The target is a DUF4154 domain-containing protein from Sphingomonas, and the starting design is an 81-residue minibinder that lays two helices against it.

Target sequence: MSRRFALWLLPIALLAPALARAQGASETAVEAAFLAKFGAYVTWPGGGGPIVICAVGRDVLGDALDRATAGQQIDGRGLVVRKLDSVDRNSGCTIAYIAGSPRQSVSAALAALRSAPVLTVTDSRWSSARGMIHFQIANDRVRFHIDDKAAAESGLGISSKLLALALSVRPRSGR

Starting design: SEEEKAKGKAQLNYIQFNLDITFDNEQTFKDIYNFIVKYLKKLGEKFGLVLDEEKLEKMTPKEQYEYLKKFSEKLDEVINQ

Backbone model:
Amino acid sequence: MSRRFALWLLPIALLAPALARAQGASETAVEAAFLAKFGAYVTWPGGGGPIVICAVGRDVLGDALDRATAGQQIDGRGLVVRKLDSVDRNSGCTIAYIAGSPRQSVSAALAALRSAPVLTVTDSRWSSARGMIHFQIANDRVRFHIDDKAAAESGLGISSKLLALALSVRPRSGR
Amino acid sequence: SEEEKAKGKAQLNYIQFNLDITFDNEQTFKDIYNFIVKYLKKLGEKFGLVLDEEKLEKMTPKEQYEYLKKFSEKLDEVINQ
């Protein structure tokens, strides 16, 4: 009988990192779920082809975005994740989640996408600059503000179902 | 009060939307399950509805989704009375 190996110690060490990761990921997972579903609540001019979700700058969403989009589609359009250090209007994005980086600030990325038919998504944790959807996490809730005027200026439509959930809406003028 | 009903309805709409966006993605549901349970439990208690966490822990993800969806619908009925 060998007294030198306690196999039960190895399972405990492996479980601890997994449990910590699962507990710390709730808000990130909710943001990823919204990103994966925005295509059902937003209309773009032209349409067609895959829905390309660009994670721009620091990789703050990690695997949560990959998990939320894997094998998913909206109205027959597949979801594609693209991780970019910087973005412009030729990057092929349908949705851009912009976290910022030393290479491109959030404000610079928003300026590069001005009037492009790209849903710009920002987060108050990383910047005060606001895209069309600006996440705000407070008291364990993932909330957001919507700039419907900016969306309209880029030719995008936002469903009343999504608008109704916003903390605030900057209305599209006259329409 | 009507003010408490309106606040409860707004909170329920938010939670239901978070649940609904996971409809066709079991992995995303599993990732946000604790978030949904936490807020439905809290809101249910406010309106006299108790979420059976012990039963939920024994369910599959699909069964958990259906339970939470039905609980949210029952809560909606209670808030609107």

The binder's first helix covers target Phe34 and reaches the strand around Val142. Its second helix runs past target Ala29 and Val30, and the connecting loop sits by target Gln72. All structures and binding changes here are computed, with no measurement to confirm them. Each design makes one swap in the parent sequence, meaning the best binder so far.

Q: Ile21, in the binder's first helix, rests against target Ala33, Phe34 and Lys37. Will the target be bound less tightly after I21K?

A: Yes, less tightly, by prediction. The design has no reliable placement on the target, probably because lysine brings charge into a largely nonpolar contact.

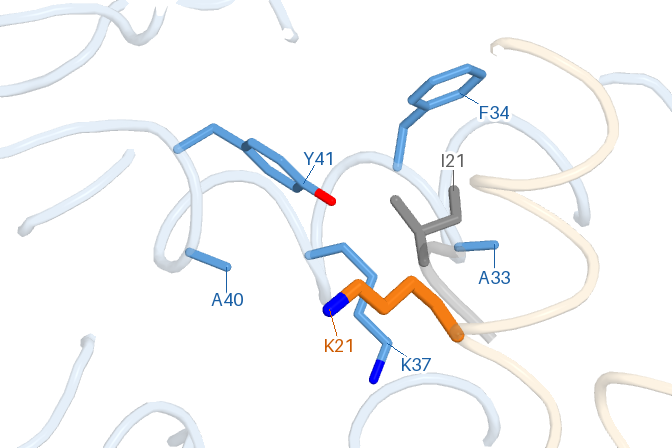
I21K beside target Ala33, Phe34 and Lys37, with the old side chain gray, the new one orange and target residues blue. Dashes in these pictures mark polar contacts in a single prediction; the text goes by what most predictions agree on, which may be fewer bonds.

Q: Binder Phe17, on the same helix, touches target Phe34, Tyr41 and Leu165. Might the F17W design be expected to bind more poorly?

A: Yes, poorer binding is expected. Its position on the target is uncertain; tryptophan may be too bulky for this hydrophobic patch.

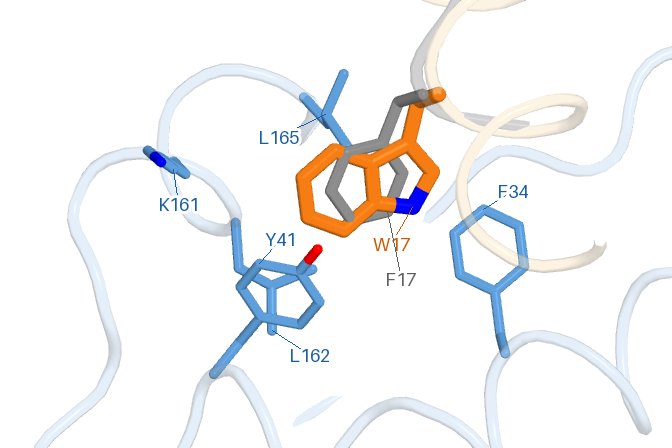
F17W among target Phe34, Tyr41 and Leu165.

Q: Phe35, in the binder's second helix, leans on target Val30. Should we worry that F35L might wreck binding?

A: No, it is predicted to enhance it, and F35L enters the parent sequence. Leucine meets target Ser26, while binder Asn18 loosens its contact with target Phe34. The smaller side chain may fit more easily beside the target helix.

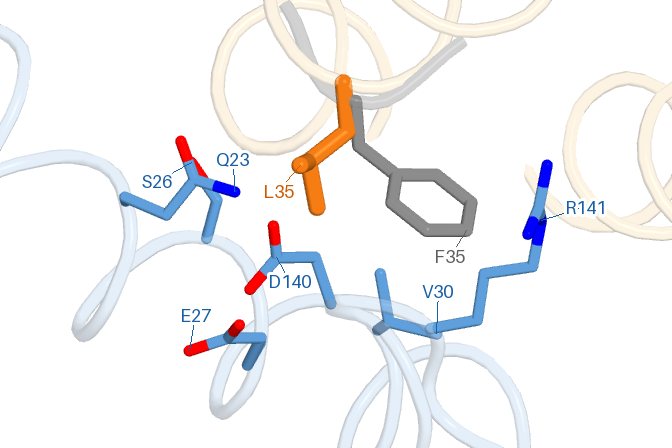
F35L near target Ser26 and Val30.

Q: Binder Phe23, at the end of the first helix, makes no lasting target contact. Is F23E expected to increase affinity?

A: No; a large decrease is expected, and no dependable bound arrangement emerges. Target contacts do not explain this, though the ring might support the binder's own fold.

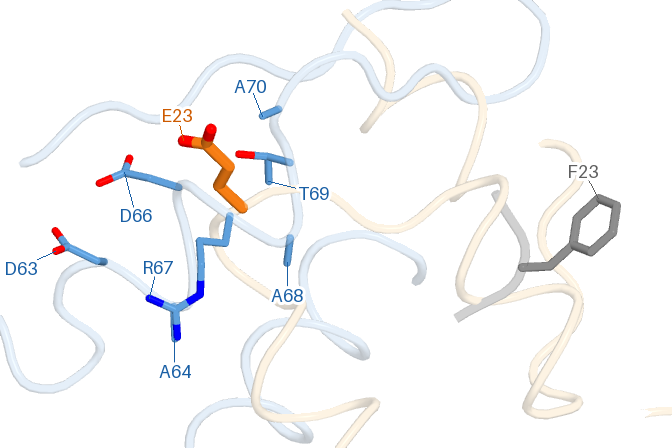
F23E laid onto the parent's pose, near target Asp63, Asp66 and Arg67.

Q: Asp31, in the binder's second helix, touches target Ala29 and forms a salt bridge with Arg67. If we make D31E, do we lose affinity?

A: No, the prediction is that we gain it, so D31E is carried forward. Glutamate keeps the salt bridge and lies against Arg67 instead of Ala29. Its extra methylene may let the charges pair more comfortably.

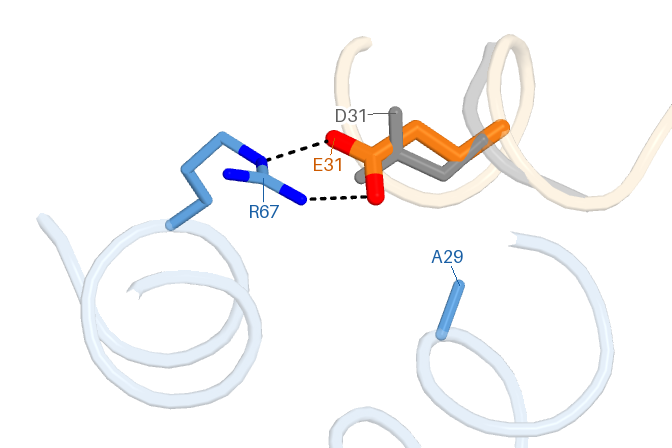
D31E with target Ala29 and Arg67.

Q: Lys7, early in the binder's first helix, has no consistent target partner. Does K7A reduce affinity?

A: No, computed affinity stays about level, and the parent sequence keeps lysine. Alanine also finds no partner. Binder Asp24 and Gln27 lose contacts with target Gln72 and Arg67, respectively, apparently at little cost.

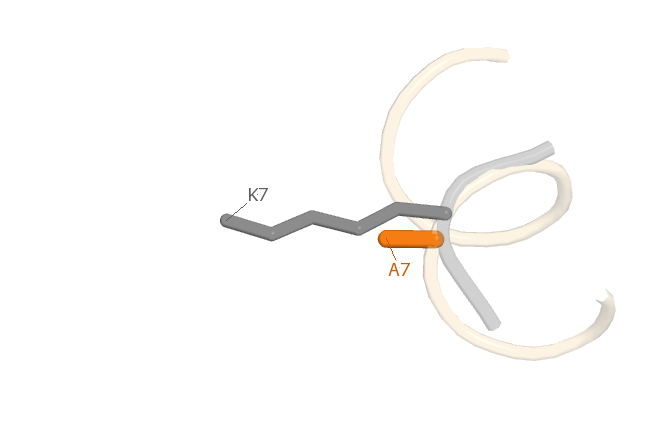
K7A, with no target residue close enough to draw.

Q: Tyr14, in the binder's first helix, lies along target Arg141, Val142 and Arg143 and hydrogen-bonds to the Val142 backbone. Will the target be held less tightly after Y14F?

A: Yes, a looser hold is predicted. Phenylalanine touches target Phe34, Val142, Arg143, Phe144 and Leu165, and new hydrogen bonds appear elsewhere, but the one to Val142 is gone. Broader packing seemingly cannot replace the hydroxyl's bond to the strand.

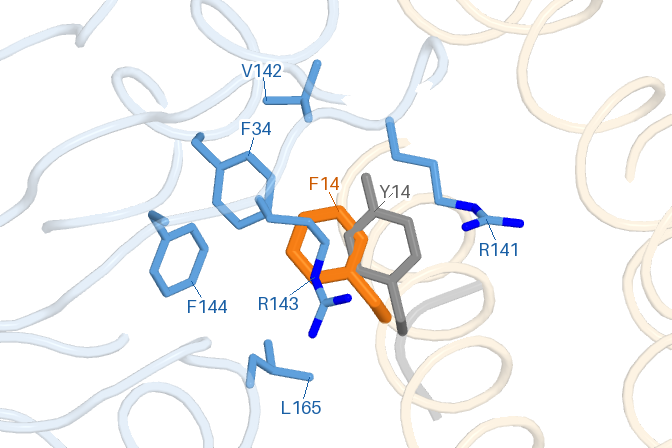
Y14F beside target Phe34, Val142, Arg143 and Phe144.

Q: Binder Phe17 now nestles among target Phe34, Tyr41, Lys161, Leu162 and Leu165. Might F17R be expected to bind more poorly?

A: Yes, far poorer binding is expected, with no trustworthy placement. Arginine would probably bury a positive charge among nonpolar side chains, close to Lys161.

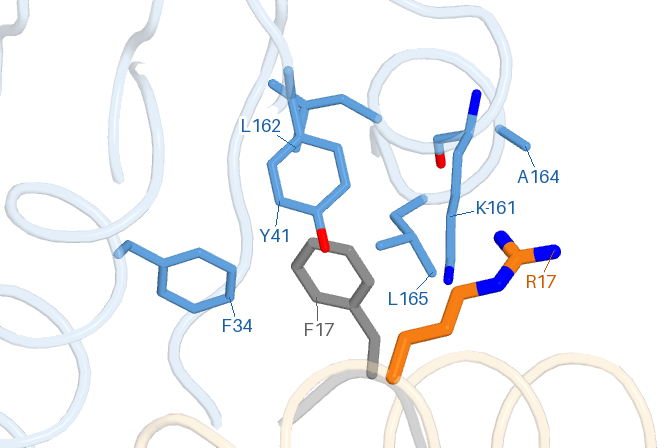
F17R laid onto the parent's pose, among target Phe34, Tyr41, Lys161 and Leu165.

Q: Gln11, in the binder's first helix, only grazes target Arg141. Is there reason to fear that Q11I might spoil binding?

A: Yes, binding is predicted to worsen sharply, and the complex becomes uncertain. So faint a contact does not account for a loss this large.

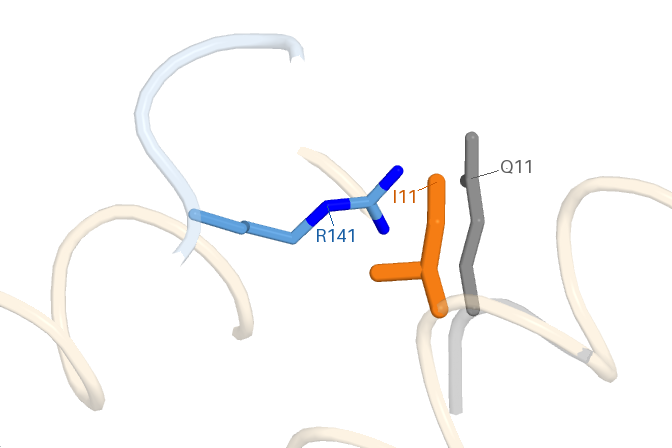
Q11I near target Arg141.

Q: Tyr39, in the binder's second helix, hydrogen-bonds to the backbone of target Asp140 and rests on Arg141. Is Y39R expected to raise affinity?

A: No; a decrease is expected. Arginine keeps both contacts but puts its positive charge beside Arg141, and binder Lys38 loses its salt bridge to Asp140. These costs likely outweigh a new hydrogen bond from the binder's Phe23 backbone to target Lys37.

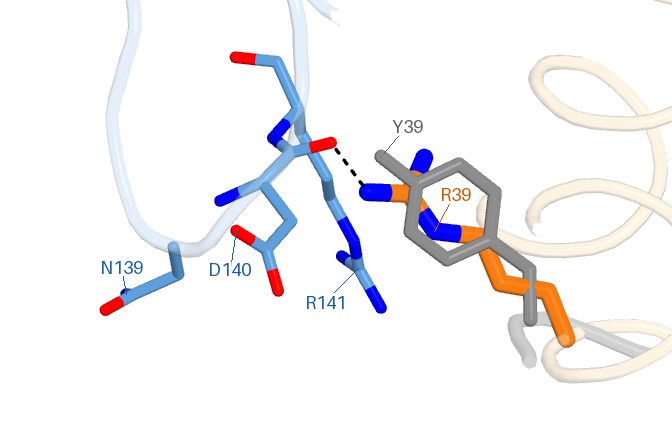
Y39R beside target Asp140 and Arg141.

Q: Binder Gln11 still just brushes target Arg141. If we make Q11M, do we lose affinity?

A: Yes, predicted affinity falls steeply, again without a settled pose. Branched and flexible nonpolar replacements both fare badly, suggesting that glutamine's polar amide matters, though the contacts do not show how.

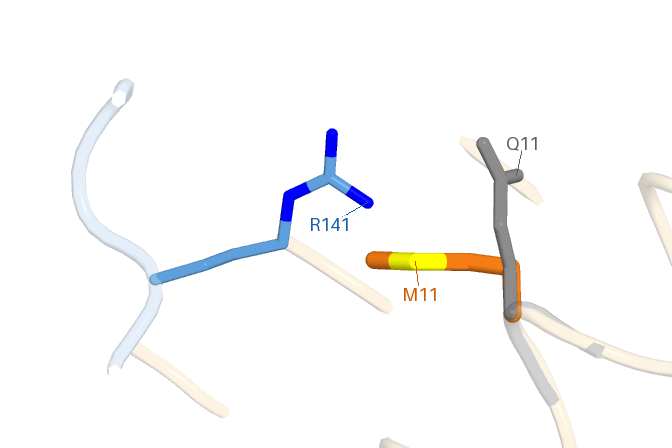
Q11M near target Arg141.

Q: Asn18, in the binder's first helix, makes only glancing contact with target Val30 and Phe34. Does N18L reduce affinity?

A: No, it greatly raises computed affinity, and N18L joins the parent sequence. Leucine settles against Phe34, plausibly covering a hydrophobic surface that a polar amide suited poorly. It also favors helices more than asparagine does.

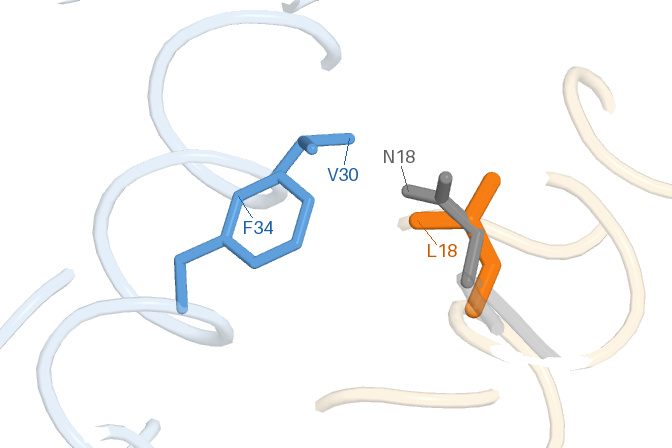
N18L with target Val30 and Phe34.

Q: Ile32, in the binder's second helix, covers target Ala29 and Val30. Will the target be bound less tightly after I32L?

A: No, about equally tightly as modelled, so isoleucine stays. Leucine covers the same residues, although binder Phe17 and Leu35 lose touch with target Lys161 and Ser26, respectively. This spot seems to accept either isomer.

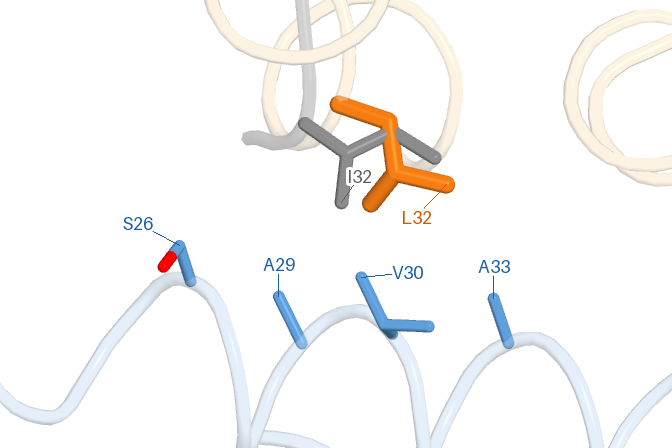
I32L beside target Ala29 and Val30.

Q: Asn25, in the binder's loop, hydrogen-bonds to the backbone of target Ala68 and touches Gln72. Might N25T be expected to bind more poorly?

A: Yes, weaker binding is expected. Threonine touches and hydrogen-bonds to Gln72 but gives up Ala68, perhaps because its hydroxyl cannot reach as far as the amide.

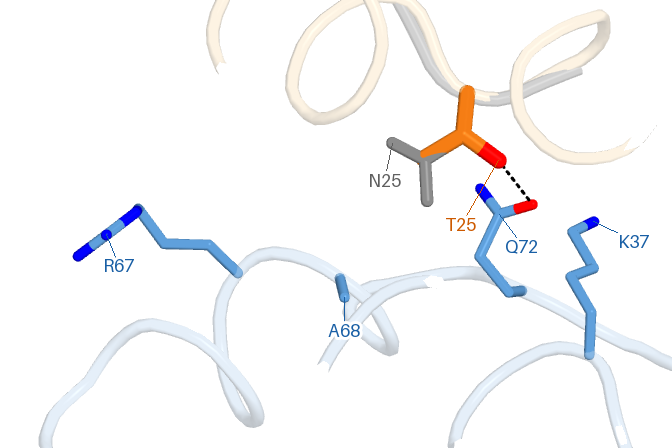
N25T near target Ala68 and Gln72.

Q: Asp24, also in the binder's loop, hydrogen-bonds through its own backbone to target Gln72. Should we worry about D24E?

A: No, predicted binding is essentially unchanged, and the parent sequence keeps aspartate. Glutamate merely skims Gln72, so that hydrogen bond appears dispensable, as it did with K7A.

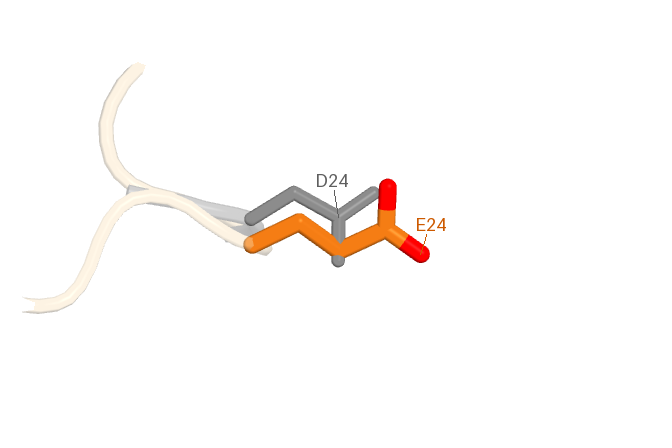
D24E, with no target residue near enough to show.

Q: Leu35, in the binder's second helix, sits against target Ser26. Is L35F, which restores the starting residue, expected to increase affinity?

A: No; a large decrease is expected, and leucine stays. The ring contacts target Val30, Arg141 and Val142. Binder Tyr14 trades target Arg141 for Phe34, and binder Phe17 loses target Lys161 and Leu162, suggesting that bulk here disturbs how the first helix sits. The gap between leucine and phenylalanine is wider now that D31E and N18L are present.

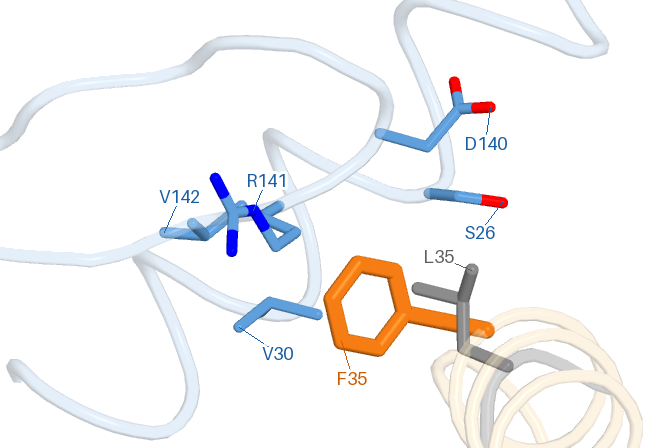
L35F among target Ser26, Val30, Arg141 and Val142.

The best design overall is N18L+D31E+F35L, which has a confidently modelled interface and is predicted to bind far better than the start.

Final sequence: SEEEKAKGKAQLNYIQFLLDITFDNEQTFKEIYNLIVKYLKKLGEKFGLVLDEEKLEKMTPKEQYEYLKKFSEKLDEVINQ

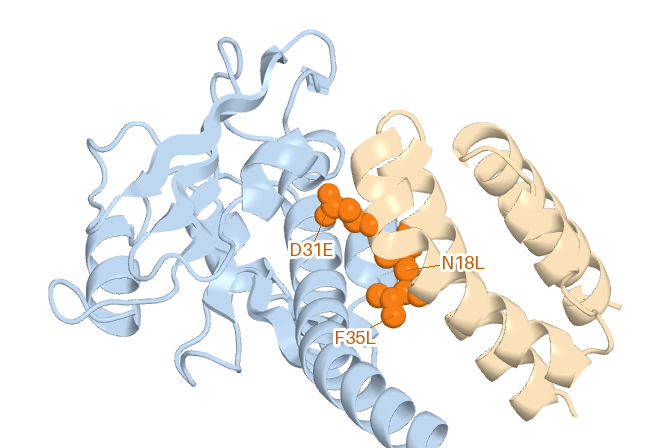
The whole final complex, with the target pale blue, the binder pale orange and side chains that differ from the start as orange spheres.

For this target, the predictions favor a hydrophobic center, with binder Phe17, Leu18 and Ile21 gathered around target Phe34. On the binder's second helix, they favor isoleucine or leucine at position 32 and leucine over phenylalanine at 35. Around that center, they prefer side chains that hydrogen-bond to the target's backbone: binder Tyr14 to Val142, Asn25 to Ala68 and Tyr39 to Asp140. Opposite charges complete the interface, with binder Glu31 facing target Arg67 and binder Lys38, itself never swapped, facing target Asp140.

The predictions disfavor positive charge at binder positions 17, 21 and 39, a larger ring at 17, threonine at 25, and removal of the Tyr14 hydroxyl. They also favor keeping binder Gln11 and Phe23, where the swaps tried are very costly even though those residues make little or no contact with the target.